The toxin HicA from Candidatus Paceibacterota poses a problem of mixed chemistry. The site addressed here spans helices, strands and loops, with charged side chains beside nonpolar ones, so a binder must cover greasy surface while compensating any polar groups it removes from water.

Target sequence: MTKRAKRVKKLSTSPENIRFEVLDAILLEHGFICRQPSSGSSHYIYYKKKKQITVPYKRPFIKEVYIKRVRELIEDEKK

Starting nanobody sequence: QVQLVETGGGLVQAGGSLRLSCAASGSVSSVFSYGWFRQAPGKEREFVATIYVGGGSTYYADSVKGRFTISRDNGKNMVYLQMHSLKPEDTAIYYCAAKLRLTPRNPGGDTYWGQGTQVTVSS

The predicted pose of the binder on its target:
């Protein structure tokens, strides 16, 4: 199993243990570009074509609701 | 504001090596991560590698894993992409990118991009 595949699999098997850097790398590898809001928000925004997702930065782990959203966005690309 | 200038691109034969450099200037203390992306003609820009400033962790696209290494020189605000075992499929414009840290004092902005440097790998 590739390291990309292992990272993506974690979104399903260990959604409560995903650090921001892991999620960022997954999104970047799937073609998203990160933009920051111009007003200094606590959220990173990722865009790919018409798709977007907002991820609030949090340590040590990102809240699971955002992990589920990223997983769904990535799965939709396979269609 | 962060400015990024790539150097080191060129023409190289398949199997060869090349080292790209990215000089960062401006508000470099606000950078959360640096990355390399590439864009071949007629294709979308794709992720190559990223390095995170805080912990120094690195991540690579599967297509370059084991062949490319991203690194930083903290003292010189330099980011490098060492490329080995180059293939014609690696032909692209390579872009350095910087993602800024979210802070109350950083008004935010887009990811900053360099102008790009052409890498051409001949068979």
């Amino acid at each position: 199993m590739t390291k990309r595949a292992k990272r993506v699999k974690k979104l399903s098997t260990s959604p409560e243990n995903i650090r921001f850097e892991v999620l960022d790398a997954i999104l970047l590898e799937h073609g998203f570009i990160c933009r920051q809001p111009s007003s200094g928000s606590s959220h990173y925004i990722y865009y790919k074509k018409k798709k977007q997702i907002t991820v609030p930065y949090k340590r040590p782990f990102i809240k699971e609701v955002y992990i589920k959203r990223v997983r769904e966005l990535i799965e939709d690309e396979k269609k | 504001q962060v400015q990024l200038v790539e150097t080191g691109g060129g023409l190289v034969q398949a199997g060869g090596s090349l080292r790209l450099s990215c000089a960062a200037s401006g508000s470099v203390s606000s950078v959360f991560s640096y990355g390399w992306f590439r864009q071949a003609p007629g294709k979308e820009r794709e992720f190559v590698a990223t390095i995170y400033v805080g912990g120094g962790s690195t991540y690579y696209a599967d297509s370059v894993k084991g062949r490319f290494t991203i690194s930083r020189d903290n003292g010189k605000n330099m980011v490098y992409l060492q490329m080995h075992s180059l293939k014609p499929e690696d032909t692209a414009i390579y872009y350095c990118a910087a993602k800024l840290r979210l802070t109350p004092r950083n008004p935010g902005g887009d990811t900053y991009w360099g102008q790009g440097t052409q890498v051409t790998v001949s068979s």

All structures and outcomes below are computed predictions, not measurements. Residues are numbered sequentially along each chain, without an antibody scheme, and mutations are always in the binder.

## Variant 1: Lys99Asn/Leu100Tyr

In the binder's CDR3 loop, Lys99 forms a salt bridge with target Asp24 and lies against Cys34 and Tyr44, while the Leu100 backbone hydrogen-bonds to target Tyr44. Relative to the starting design, predicted binding deteriorates. The variant cannot be placed reliably. Losing the positive charge is a plausible cause, but either mutation could be responsible.

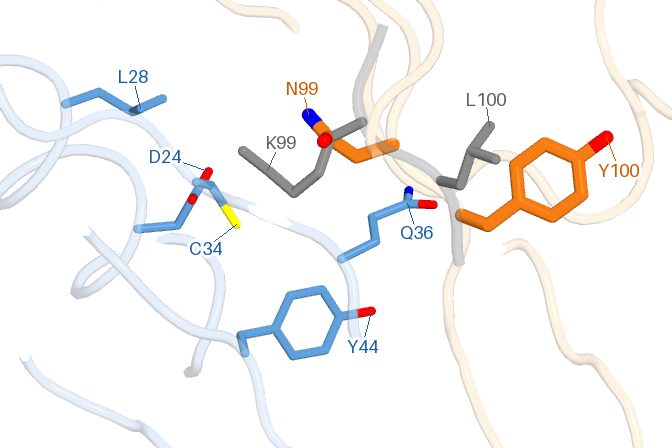
Lys99Asn/Leu100Tyr, with old side chains gray, new ones orange, and target residues including Asp24 and Tyr44 blue. Throughout, dashed lines are the polar contacts of just the one model drawn; the text follows the consensus of the predictions, so the two can differ.

## Variant 2: Tyr52Glu/Tyr59Phe

In CDR2, Tyr52 hydrogen-bonds to target Asp24 and the Glu21 backbone, while Tyr59 rests on target Arg7 and Ala25. The modelled association is far weaker than in the starting design. No dependable structure emerges, though glutamate would probably be repelled by these acidic neighbours.

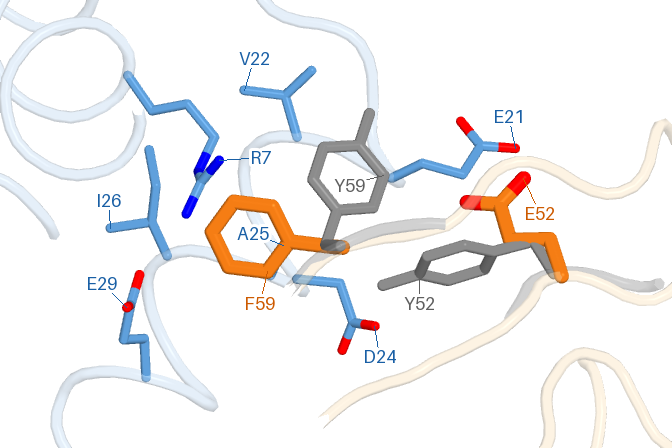
Tyr52Glu/Tyr59Phe laid onto the earlier design's pose, with target Arg7, Glu21 and Asp24.

## Variant 3: Gly55Ser

Gly55 of CDR2 makes no lasting target contact. The variant is predicted to bind more strongly and becomes the best design so far. Binder Ser55 and Ser57 now both hydrogen-bond to target Glu21, suggesting that small hydroxyl donors suit this carboxylate. Elsewhere, binder Asp62 gains a salt bridge to target Arg4, while binder Glu44 loses one to target Lys49.

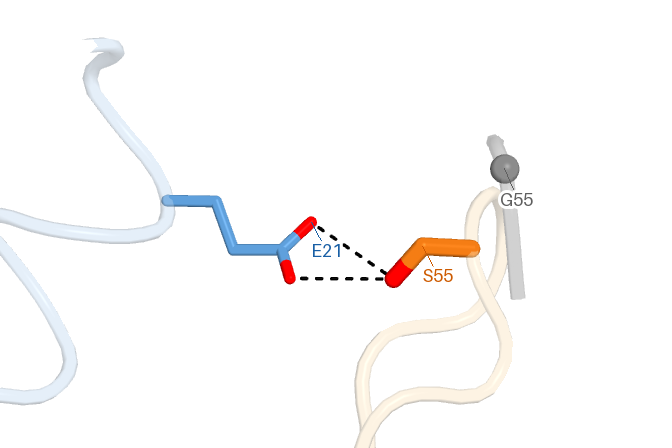
Gly55Ser with target Glu21.

## Variant 4: Ser33Thr/Gly108Ser

Ser33 of CDR1 only grazes target Asp24, as Gly108 of CDR3 does target Ser38. Against the best design so far, computed binding deteriorates sharply. Neither new residue holds a contact, and binder Phe32 leaves target Glu21, but such small changes hardly explain the result.

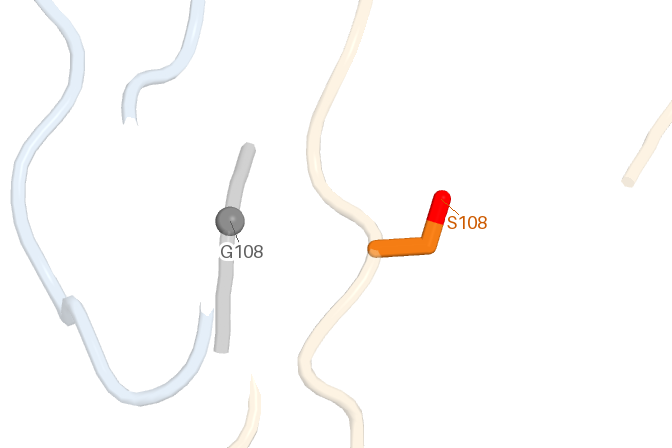
Gly108Ser, with the old binder laid onto the new pose and no target residue near enough to draw.

## Variant 5: Phe32Leu/Thr111Asn

Phe32 of CDR1 leans on target Phe20 and Glu21, and Thr111 of CDR3 skims target Cys34 through Gln36. The predicted association is stronger, and both mutations are carried forward. Leu32 keeps target Phe20, while Asn111 settles against target Cys34 and hydrogen-bonds to its backbone. An amide may suit this strand, although neither mutation is tested alone.

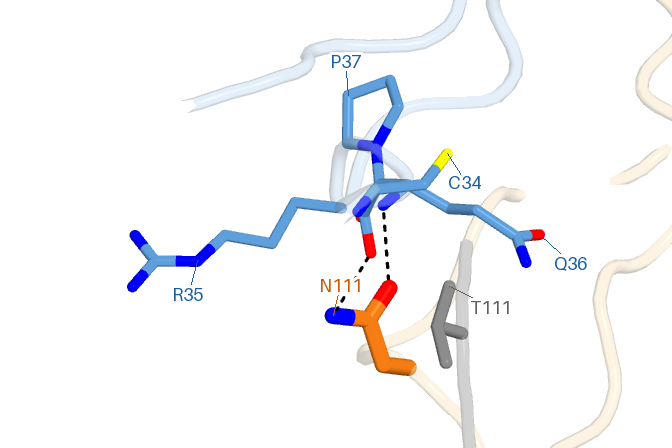
Thr111Asn with target Cys34, Arg35 and Gln36.

## Variant 6: Ser55Phe

Binder Ser55 hydrogen-bonds to target Glu21. The variant is expected to bind less strongly than the best design so far. Phe55 finds no stable partner, and binder Ser57 and Tyr59 also lose their hydrogen bonds to Glu21. The bulky ring, lacking a donor, apparently disrupts the polar network.

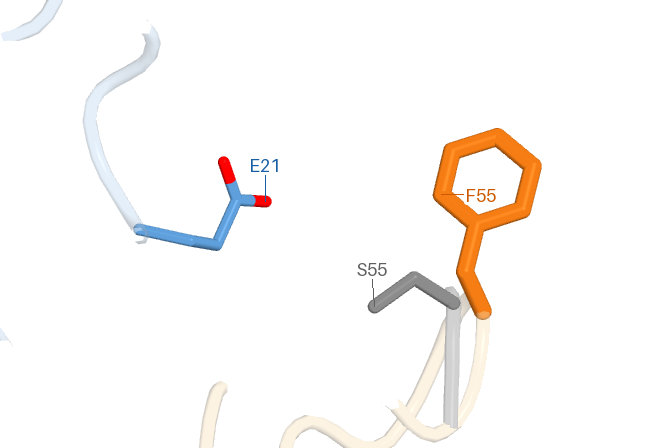
Ser55Phe with target Glu21.

## Variant 7: Lys99Arg/Pro104Val

Binder Lys99 pairs with target Asp24 amid Phe20, Cys34 and Tyr44, whereas Pro104 of CDR3 has no regular partner. Modelled binding deteriorates. Arg99 retains the salt bridge and Val104 stays unengaged, but target Phe20 loses contact with binder positions 99 and 32. The broader arginine may fit less well, though removing the proline could also matter.

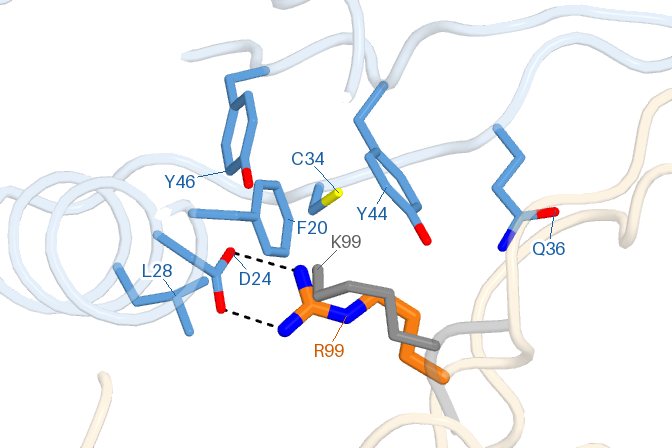
Lys99Arg with target Phe20, Asp24, Cys34 and Tyr44.

## Variant 8: Gly108Thr/Gly109Phe

These CDR3 glycines brush the target loop around Pro37 and Ser38. The computed association is weaker than in the best design so far. Thr108 makes a backbone hydrogen bond with target Ser38, and Phe109 rests on the same residue. Added contacts do not explain a loss; perhaps the binder loop needs glycine's conformational freedom.

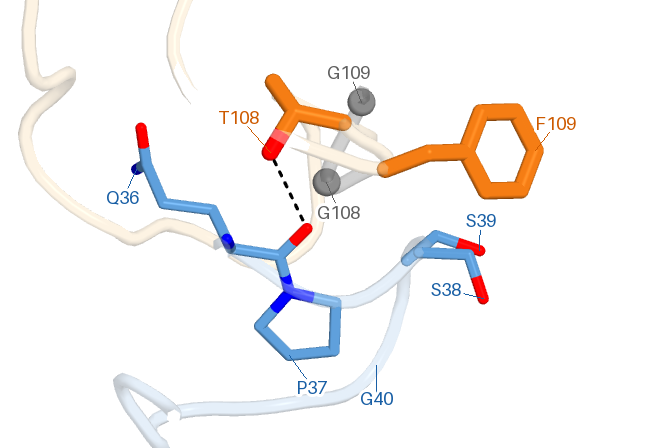
Gly108Thr/Gly109Phe with target Gln36 through Gly40.

## Variant 9: Leu102Pro/Thr103Ser

In CDR3, Leu102 touches target Gln36 and Ser41 through Tyr44, its backbone hydrogen-bonding to Tyr44. Binder Thr103 has no consistent contact. The variant is predicted to bind more strongly, and both mutations are kept.

Pro102 nestles against target Pro37, Ser42, Tyr44 and Tyr57, while Ser103 just reaches target Gly40. Binder Leu32 and Arg101 also engage target Tyr57, and the Pro104 backbone bonds to target Ser39. Proline may hold the loop in a complementary shape, but the serine could contribute.

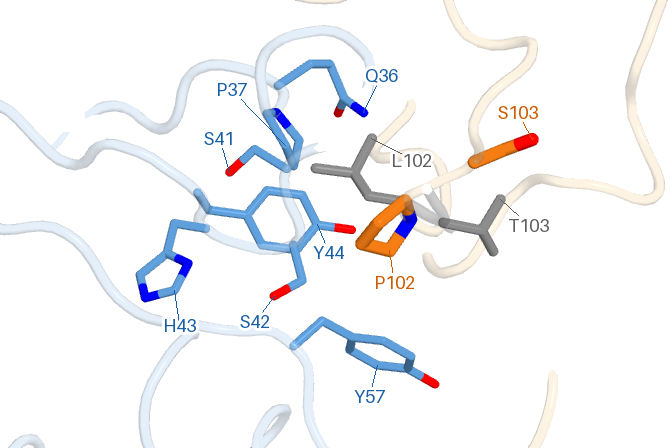
Leu102Pro/Thr103Ser with target Pro37, Ser42, Tyr44 and Tyr57.

## Variant 10: Pro102Ser

This mutation replaces the ring lying among target Pro37, Ser42, Tyr44 and Tyr57. Predicted binding deteriorates relative to the best design so far. Ser102 touches target Ser42 and bonds through its backbone to Tyr44, but the contacts with target Tyr57 and the bond to Ser39 disappear. Proline thus seems to supply both nonpolar surface and loop shape.

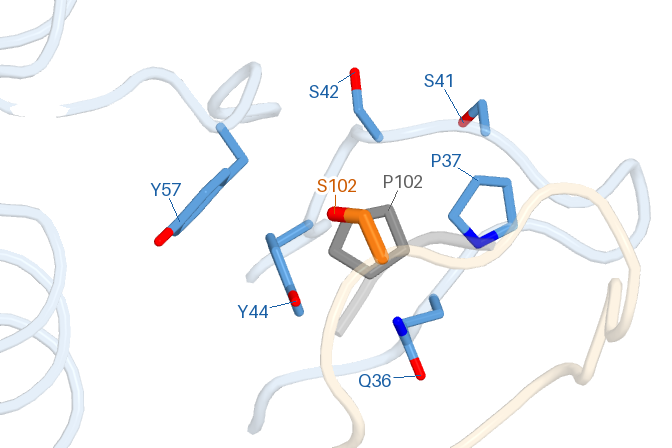
Pro102Ser with target Pro37, Ser42, Tyr44 and Tyr57.

## Variant 11: Tyr52Arg/Gly108His

Binder Tyr52 covers target Glu21 and Asp24, hydrogen-bonding to the latter, and Gly108 grazes target Pro37 through Ser39. The modelled association is far weaker. Arg52 keeps only Glu21, binder Ser55 loses its bond to that residue, and His108 scarcely meets the target. Losing Asp24 is a likely cause, though the mutations' effects are entangled here.

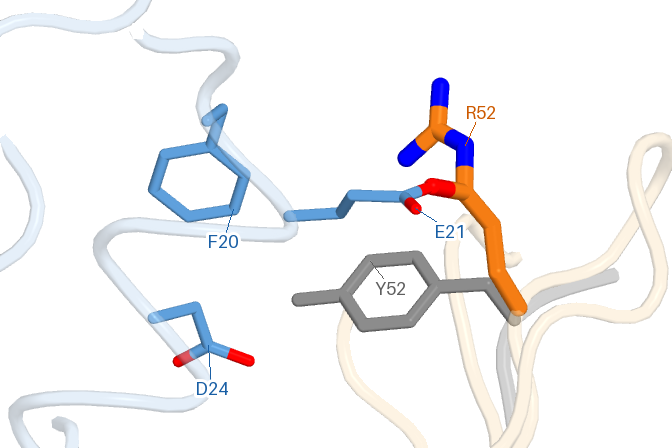
Tyr52Arg with target Phe20, Glu21 and Asp24.

## Variant 12: Tyr52Phe/Tyr59Leu

Binder Tyr52 hydrogen-bonds to target Asp24, while Tyr59 bonds to target Glu21 and contacts Arg7 and Ala25. The variant is expected to bind far less strongly. Phe52 lies against target Phe20, Glu21 and Asp24 without a hydrogen bond, and Leu59 reaches only target Ala25 and Glu29. Packing probably cannot replace the hydroxyls, but each mutation's share is unknown.

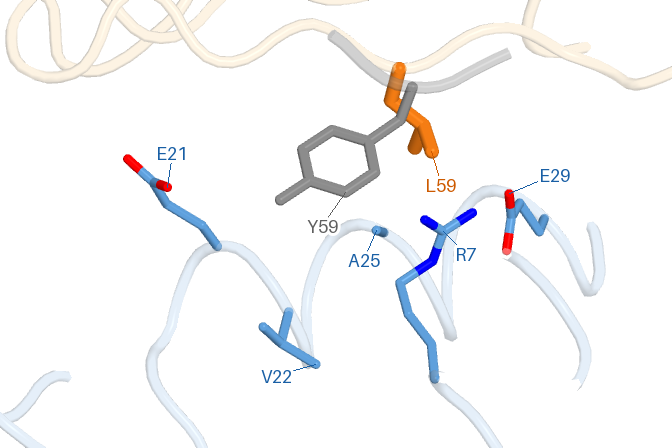
Tyr59Leu with target Arg7, Glu21, Ala25 and Glu29.

## Variant 13: Tyr52Arg

Here only Tyr52, the partner of target Glu21 and Asp24, changes. Computed binding deteriorates greatly, and no trustworthy placement is found. This mutation therefore suffices for a large loss without Gly108His. The acidic patch seems to need tyrosine's shape and hydroxyl more than an opposite charge.

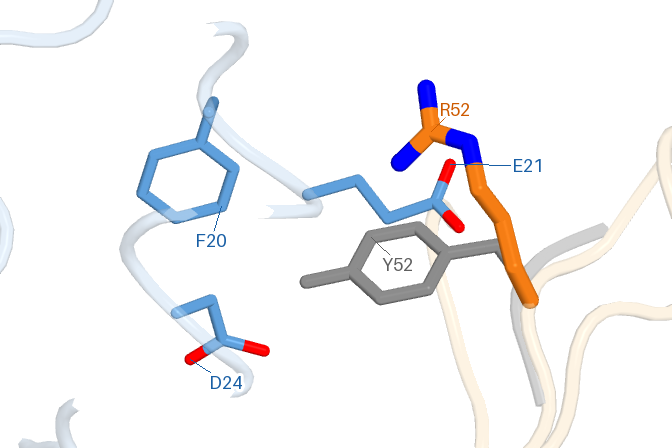
Tyr52Arg alone, with target Phe20, Glu21 and Asp24.

## Variant 14: Tyr59Glu

Binder Tyr59 spans target Arg7, Glu21 and Ala25. The predicted association is weaker than in the best design so far. Glu59 forms a salt bridge with Arg7 and keeps Ala25, but both it and binder Ser57 lack the earlier bonds to Glu21. The new ion pair apparently fails to repay this disruption.

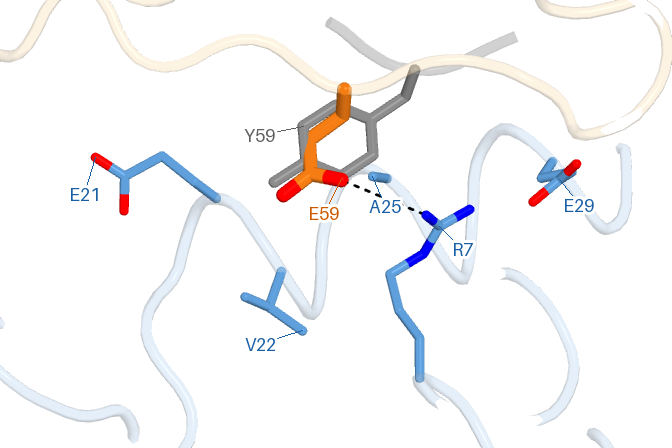
Tyr59Glu with target Arg7, Glu21 and Ala25.

## Variant 15: Arg101Lys/Asn106Arg

In CDR3, Arg101 rests on target Tyr57, and Asn106 lightly touches target Ser39. The variant is modelled to bind about as strongly as the best design so far and is not adopted. Lys101 gives up Tyr57 and merely grazes target Tyr44, while the Arg106 backbone hydrogen-bonds to Ser39. The changes may offset each other, or both may matter little.

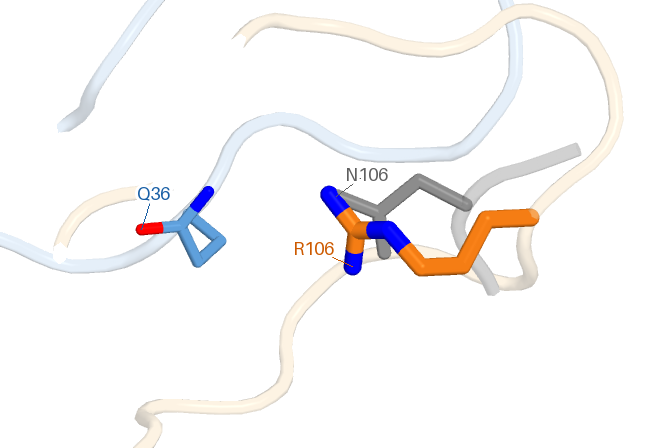
Asn106Arg with target Gln36.

## Variant 16: Lys99His

Binder Lys99 lies along target Phe20 and Tyr44 and pairs with Asp24. Predicted binding deteriorates steeply. His99 contacts target Phe20, Cys34 and Tyr44 but forms no salt bridge. Shorter and mostly uncharged at neutral pH, histidine probably leaves the aspartate poorly compensated.

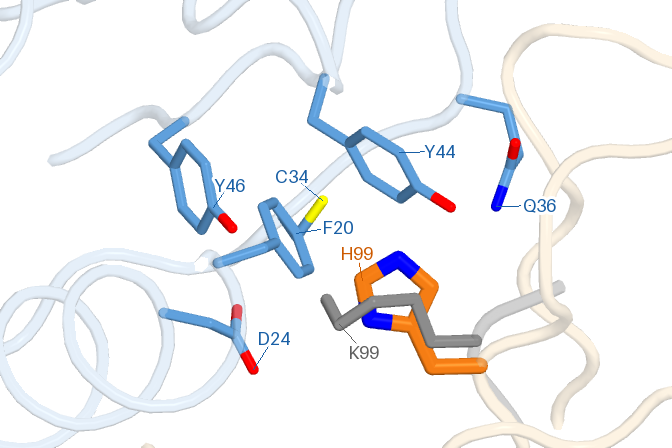
Lys99His with target Phe20, Asp24, Cys34 and Tyr44.

## The resulting design

The overall best is variant 9, carrying Phe32Leu/Gly55Ser/Leu102Pro/Thr103Ser/Thr111Asn. Its interface is modelled with confidence, and it is predicted to bind far better than the starting design.

Final sequence: QVQLVETGGGLVQAGGSLRLSCAASGSVSSVLSYGWFRQAPGKEREFVATIYVGSGSTYYADSVKGRFTISRDNGKNMVYLQMHSLKPEDTAIYYCAAKLRPSPRNPGGDNYWGQGTQVTVSS

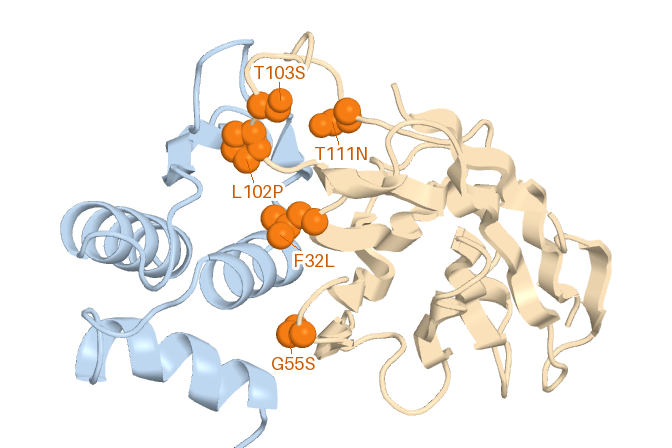
The final complex, with the target pale blue, the binder pale orange, and side chains that differ from the start as orange spheres.

The predictions favor a binder that satisfies the target's helical carboxylates. Target Asp24 is best served by binder Tyr52 and Lys99, which combine a polar tip with surface for packing. Target Glu21 favors hydroxyl donors: serines at binder positions 55 and 57 and tyrosine at 59.

Around this polar core, the models favor proline at binder position 102, against target Pro37, Tyr44 and Tyr57. Binder Leu32 on target Phe20 and binder Asn111 on the target's Cys34 backbone are supported only as a pair. Framework Phe37 and Phe47 cover target Leu28 but remain untested.

The predictions disfavor replacing binder Tyr52 or Lys99, putting a bulky ring at 55, or placing an acid at 59. Gly108 is also best retained, although its replacements always come with another mutation. On this surface, an added contact or a complementary charge does not by itself improve predicted binding.